# A nanobody against thioredoxin

The target is a thioredoxin from unclassified Bacillota.

Target sequence: MKNKVMILENESQFHQMMETQNTFIMYFTTPDCGVCKVLYPRLLELHKGFDYSLLKIDASTFTELSGQYLVFAVPTVLIIHDKKEVLRESRYIDFNKIDRLLNLLSD

Starting nanobody, numbered sequentially along its chain: DVQLVESGGGVVQPGGSLRLSCVASGYTRYILITGWYRQAPGKEREKVAHITSSGATEYADSAKGRFTISRDESKNTVYLQMNSLRPEDTAAYYCRAVSSRDVDAYWGQGTLVTVSS

A model of the two together, with the target as the first chain:
Amino acid sequence: MKNKVMILENESQFHQMMETQNTFIMYFTTPDCGVCKVLYPRLLELHKGFDYSLLKIDASTFTELSGQYLVFAVPTVLIIHDKKEVLRESRYIDFNKIDRLLNLLSD
Amino acid sequence: DVQLVESGGGVVQPGGSLRLSCVASGYTRYILITGWYRQAPGKEREKVAHITSSGATEYADSAKGRFTISRDESKNTVYLQMNSLRPEDTAAYYCRAVSSRDVDAYWGQGTLVTVSS
Repeated sequence: MKNKVMILENESQFHQMMETQNTFIMYFTTPDCGVCKVLYPRLLELHKGFDYSLLKIDASTFTELSGQYLVFAVPTVLIIHDKKEVLRESRYIDFNKIDRLLNLLSD
Repeated sequence: DVQLVESGGGVVQPGGSLRLSCVASGYTRYILITGWYRQAPGKEREKVAHITSSGATEYADSAKGRFTISRDESKNTVYLQMNSLRPEDTAAYYCRAVSSRDVDAYWGQGTLVTVSS
């Protein structure tokens, strides 16, 4: 499966991803988040090493989805595996932990 | 954090069958994925199959149609049923589990499978 970066436009795209992909990455941002803009390129570069999709989510637009995952701060990175959240990094994102888990899952 | 013990290896003739077992102990509720890997002499270790905590499975091309991975949650055991064995299946077989608790992988000691006439 080729990795894909998707900017969420509607919730049906999220539900389709949950149904079709066993592992993917969620990145919660807002337009006002300067830190999110600075960190996004780092996440993109990390993500290139894997075949998992990266879903970028505007938390100010998708408030119900953000609430369902209890995302109250941005930036937040979630890793979804087997339909469950298995890793959460918020505000001070530990990119080494993200990289480590994705490597472990992809091996 | 997690300990894995493999069993079930042995010597069989081509066309034979073996069932490998991987028993997990310790913090097993944090295991995300359990897989079987093998390493033949002079070759790199390769994935054979894996199973997730929800039961989703994946197979290497070399295993499809001949091997089946399954799990018995009540025994914390993952199985690899190997049918129609060939000489090229000869390898040390290793169980591997990925834990979300410490974000690490754990390996068993390995069990040897020899397919020879």

All structures and effects on binding here come from computer prediction, not laboratory measurement.

## CDR2 and the neighbouring loops

Do S to N at position 53 and S to D at position 54 give the binder better affinity? No, predicted affinity is far poorer. Both serines hydrogen-bond to target D82, and S53 also to target K84. The mutant has no reliable pose, perhaps because D54 brings a negative charge beside D82.

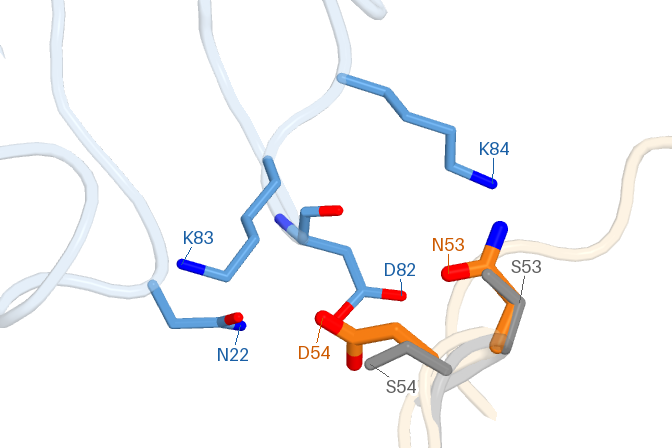
Mutations at 53 and 54, overlaid on the earlier pose near target D82 and K84, with old side chains gray, new ones orange and target residues blue. The close-ups each come from a single predicted structure, whose polar contacts are dashed; a bond that most other predictions lack is treated as absent in the text.

Is binding preserved, improved or reduced by L to F at position 32 and T to I at position 52? It is greatly reduced in the prediction, with no dependable placement. Binder L32 packs against target V86 and L105, where a ring may not fit, and isoleucine lacks the hydroxyl that T52 offers target D82.

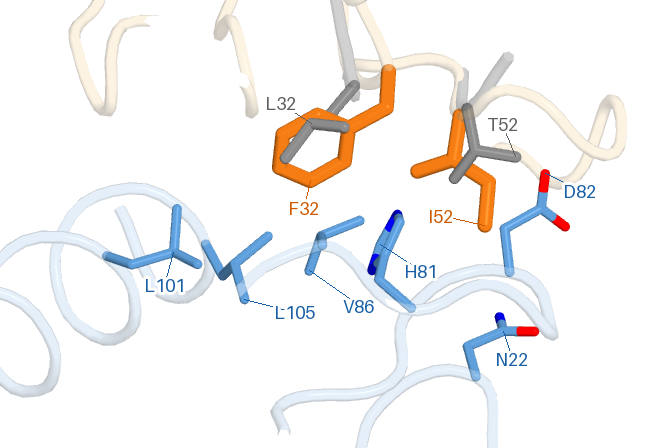
Mutations at 32 and 52 near target D82, V86 and L105.

Do S to A at position 54, V to K at position 103 and D to E at position 104 affect binding? They seem to: modelled binding weakens. Binder A54 keeps its backbone hydrogen bond to target D82 but loses the side-chain one. Binder K103 still packs on target K97 but no longer on R100 or L101. Binder E104 preserves the salt bridge to target R100, so the other losses are likelier causes.

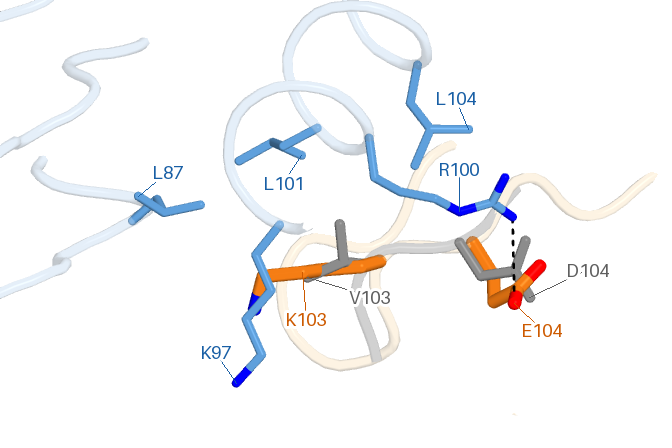
Mutations at 103 and 104 near target K97, R100 and L101.

Does affinity rise with S to N at position 53, S to D at position 54 and R to M at position 96? No, it is predicted to fall sharply, leaving the pose uncertain. Methionine cannot replace binder R96's salt bridge to target D107 or its hydrogen bond to the target L104 backbone. However, the other two mutations already do comparable damage without it.

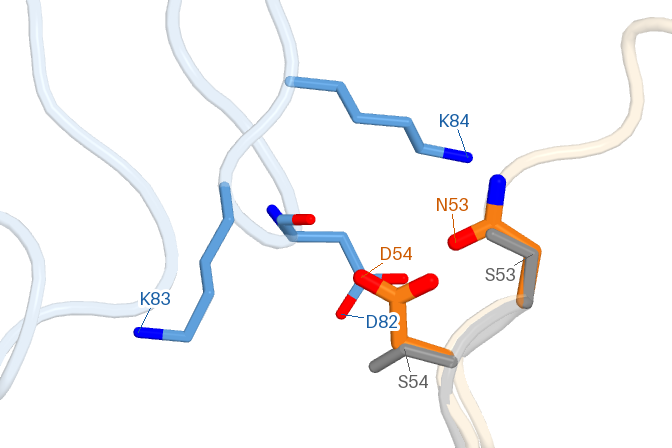
Mutations at 53 and 54, overlaid on the earlier pose near target D82 and K84.

What becomes of binding after Y to G at position 30 and S to R at position 53? Predicted binding is preserved. Neither residue at binder position 30 touches the target steadily. Binder R53 gives up the serine's hydrogen bonds and sits near the like-charged target K84, suggesting those bonds are dispensable. The starting design remains the best so far.

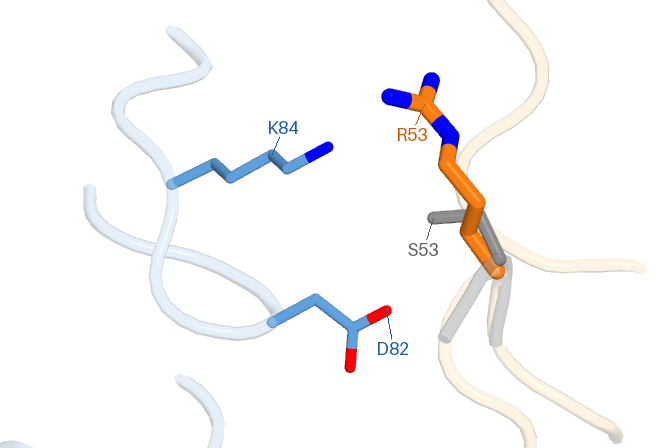
S to R at 53 near target D82 and K84.

## CDR1, CDR2 and the target's helix face

Do L to V at position 32 and V to I at position 103 affect binding? They seem to: computed binding improves, and both are kept. Binder V32 only grazes target H81, V86 and L105, while binder S100 gains packing on V86. Binder I103 retains the valine's contacts with target K97, R100 and L101, and its extra carbon may fill that space better.

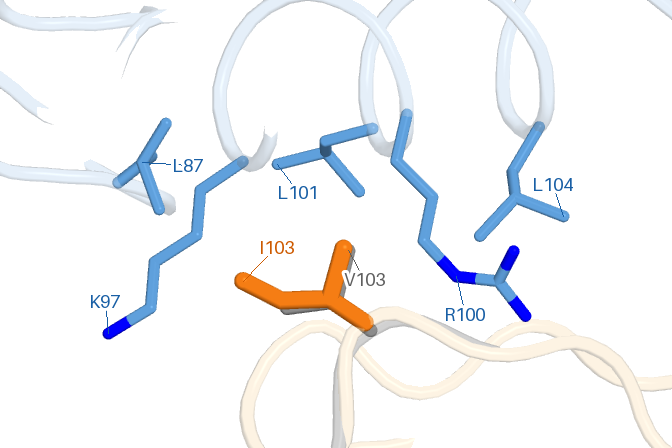
V to I at 103 near target K97, R100 and L101.

Do S to R at position 53 and A to V at position 56 give better affinity than the best design so far? Yes, predicted affinity is better, and both carry forward. Binder R53 trades a hydrogen bond to target K84 for a faint contact with D82. Binder V56 brushes target N22 as well as D82. Such light contacts do not explain the gain.

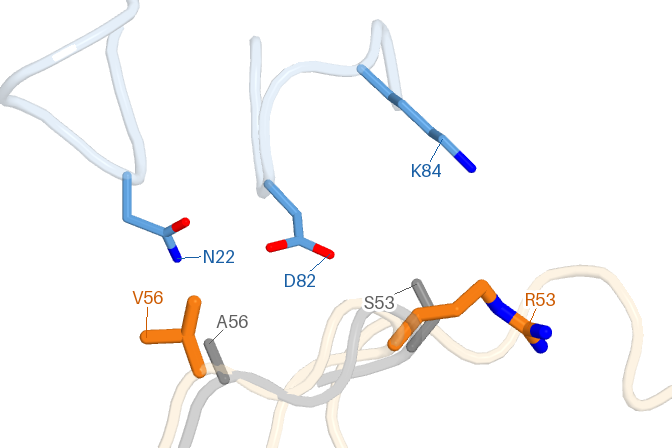
Mutations at 53 and 56 near target N22, D82 and K84.

How does binding fare with I to V at position 33, S to L at position 54 and I to F at position 103? It is expected to be much reduced, and no convincing pose emerges. The mutations shorten a side chain packed on target H81 and L105, remove a hydroxyl bonded to target D82, and add bulk beside target R100 and L101. Any could contribute.

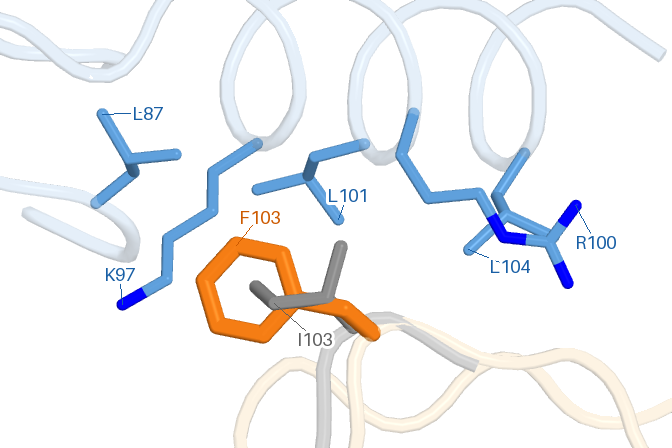
I to F at 103 near target K97, R100 and L101.

Do V to S at position 32, T to H at position 52 and S to F at position 100 alter binding? Apparently so: modelled binding weakens greatly, without a settled pose. Binder V32 packs on target H81, a role that suits serine less well. The new rings may crowd target D82 and V86, which small binder side chains contact.

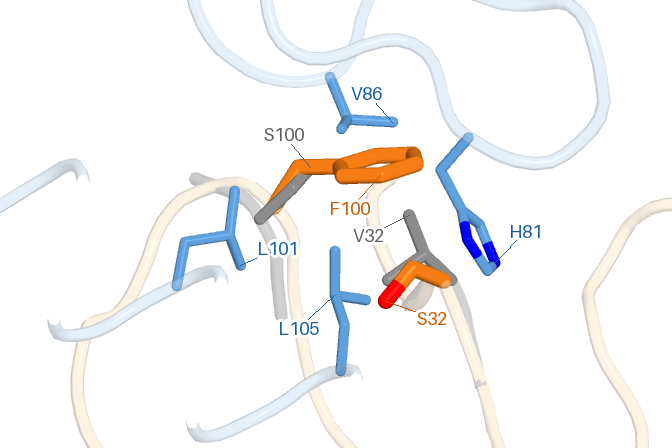
Mutations at 32 and 100, overlaid on the earlier pose near target H81 and V86.

## CDR3 and the surrounding contacts

Is affinity better with R to V at position 96, S to M at position 100 and D to S at position 104? No, the prediction is far poorer and the placement unreliable. Binder R96 and D104 form salt bridges with target D107 and R100, respectively, and neither replacement is charged. Methionine also adds length beside target V86.

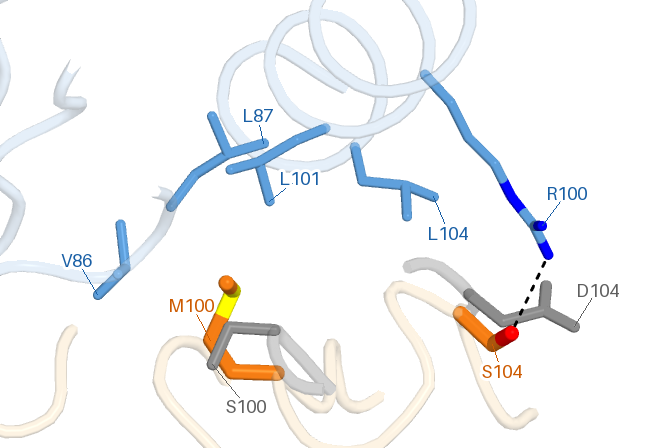
Mutations at 100 and 104 near target V86 and R100.

Is binding preserved after I to W at position 33, S to L at position 100 and I to F at position 103? No, predicted binding is much reduced. Binder W33 keeps target L105 but loses H81, and binder L100 still packs on target V86. Binder F103 reaches target L87, K97 and L101 but loses the packing and backbone hydrogen bond with R100. Its ring may displace the loop.

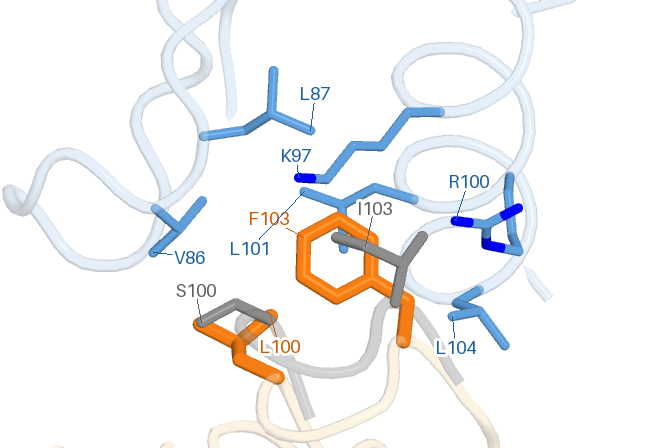
Mutations at 100 and 103 near target V86, L87, R100 and L101.

Do V to T at position 32 and V to L at position 56 make a difference? They seem to: computed binding weakens drastically, and the pose becomes doubtful. Threonine puts a hydroxyl where binder V32 packs on target H81, while binder V56 has only slight contact with target N22 and D82. The contacts hardly explain so large a loss.

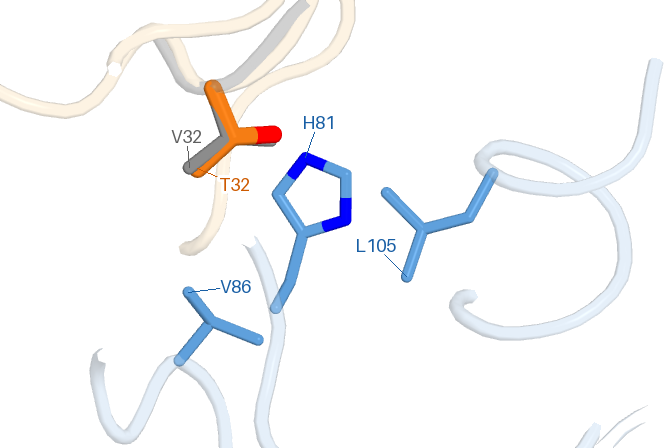
V to T at 32, overlaid on the earlier pose near target H81, V86 and L105.

Do V to F at position 98 and D to Y at position 104 raise affinity? No, predicted affinity is far lower, with no trustworthy pose. Binder V98 rests on target L104, and binder D104 pairs with target R100. Two aromatic rings may be too bulky for this helix face.

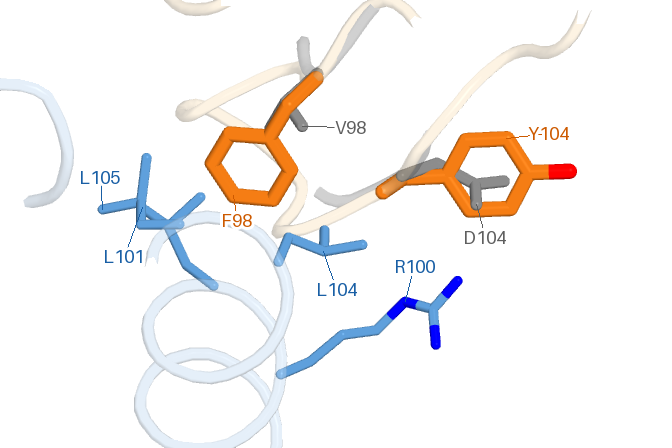
Mutations at 98 and 104, overlaid on the earlier pose near target R100 and L104.

Does binding hold, improve or decline with S to R at position 100 and D to T at position 104? It declines steeply in the model, which cannot place the binder confidently. Arginine brings a long, charged side chain to the nonpolar target V86, and threonine cannot keep the salt bridge to target R100.

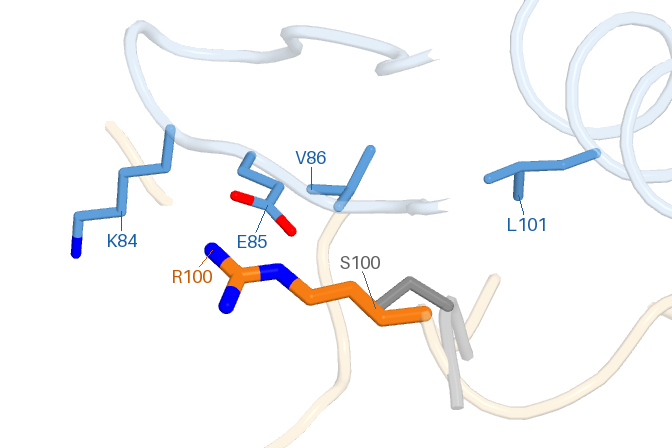
S to R at 100, overlaid on the earlier pose near target K84 and V86.

Do I to L at position 33, S to V at position 100 and D to T at position 104 affect binding? They seem to: predicted binding improves, and all are kept. Binder L33 retains target L105 but leaves H81, to which binder V32 gains a backbone hydrogen bond. Binder T52 adds packing on target D82, and binder V100 offers a nonpolar partner to target V86. Binder T104 only skims target R100 and L104, so the salt bridge appears dispensable, pointing to arginine as the likelier problem in the previous design.

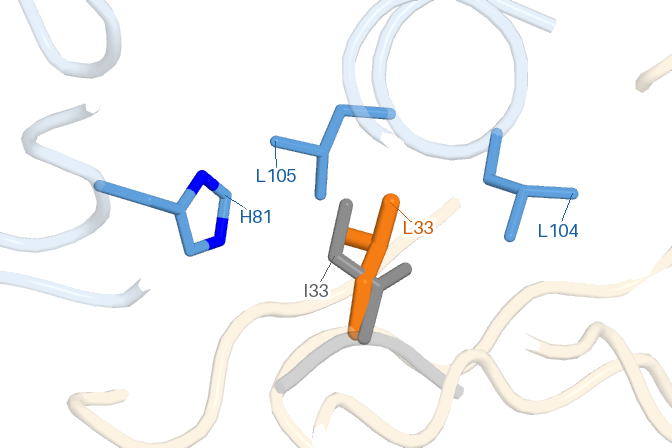
I to L at 33 near target H81 and L105.

## Around target D82

Do S to K at position 54 and I to S at position 103 give better affinity than the best design so far? No, predicted affinity is far poorer. Binder K54 still bonds to target D82, and binder R53 and V56 gain contacts with target D82 and N22, respectively. Binder S103 keeps target R100 but loses K97 and L101, and this lost packing may outweigh the gains.

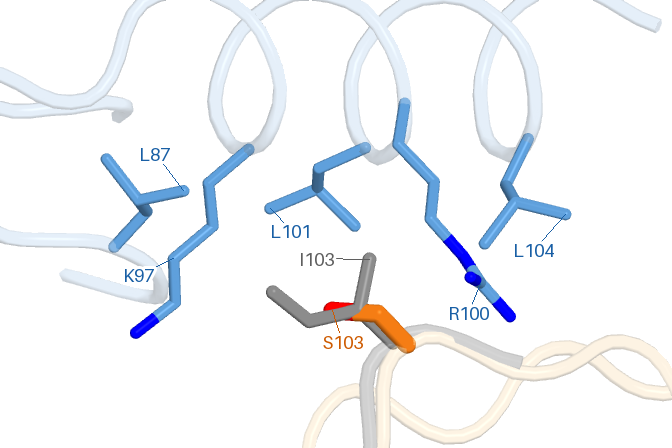
I to S at 103 near target K97, R100 and L101.

Is binding preserved, improved or reduced by T to I at position 52 and S to R at position 54? It is reduced in the prediction. Binder I52 packs on target D82 but cannot hydrogen-bond to it. Binder R54 gains a salt bridge with D82 and a hydrogen bond to target N22, yet lies near the positive target K83. The new bonds apparently do not compensate.

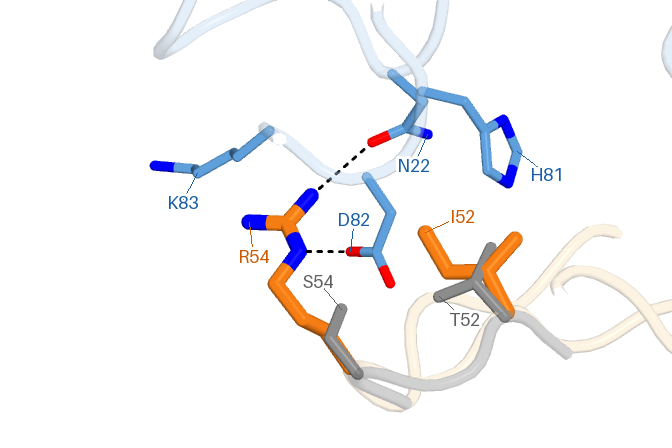
Mutations at 52 and 54 near target N22, D82 and K83.

## What this target wants

The best design overall carries V32, L33, R53, V56, V100, I103 and T104. It is predicted to bind far better than the starting nanobody, with a confidently modelled interface.

Final sequence: DVQLVESGGGVVQPGGSLRLSCVASGYTRYIVLTGWYRQAPGKEREKVAHITRSGVTEYADSAKGRFTISRDESKNTVYLQMNSLRPEDTAAYYCRAVSVRDITAYWGQGTLVTVSS

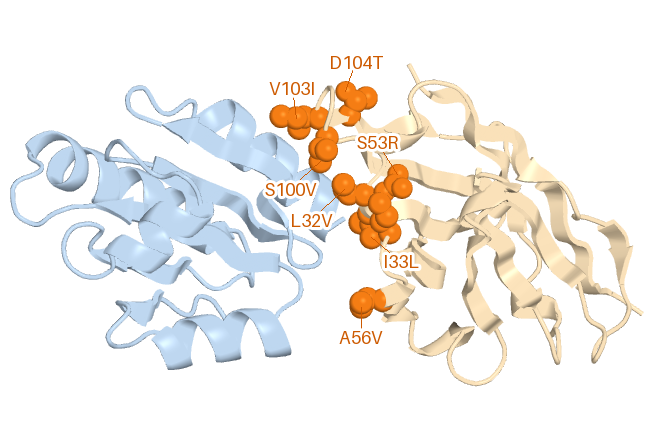
The final complex, with the target pale blue, the binder pale orange and side chains that differ from the start as orange spheres.

The predictions favor moderately sized aliphatic side chains at the packing sites: binder V32 on target H81, L33 on target L105, V98 on target L104, V100 on target V86, and I103 across target K97, R100 and L101.

They also favor keeping the polar anchors. Binder T52 and S54 offer small hydroxyl side chains to target D82. Binder R96 forms a salt bridge with target D107, whose backbone bonds to binder framework residues Y37 and K47. Binder positions 53 and 104 can give up their original polar contacts.

Because mutations always come in groups, individual effects remain inferences. Still, the predictions argue against aromatic rings at the packing sites, polar residues at binder positions 32 and 103, arginine at 100, and replacing T52, S54 or R96.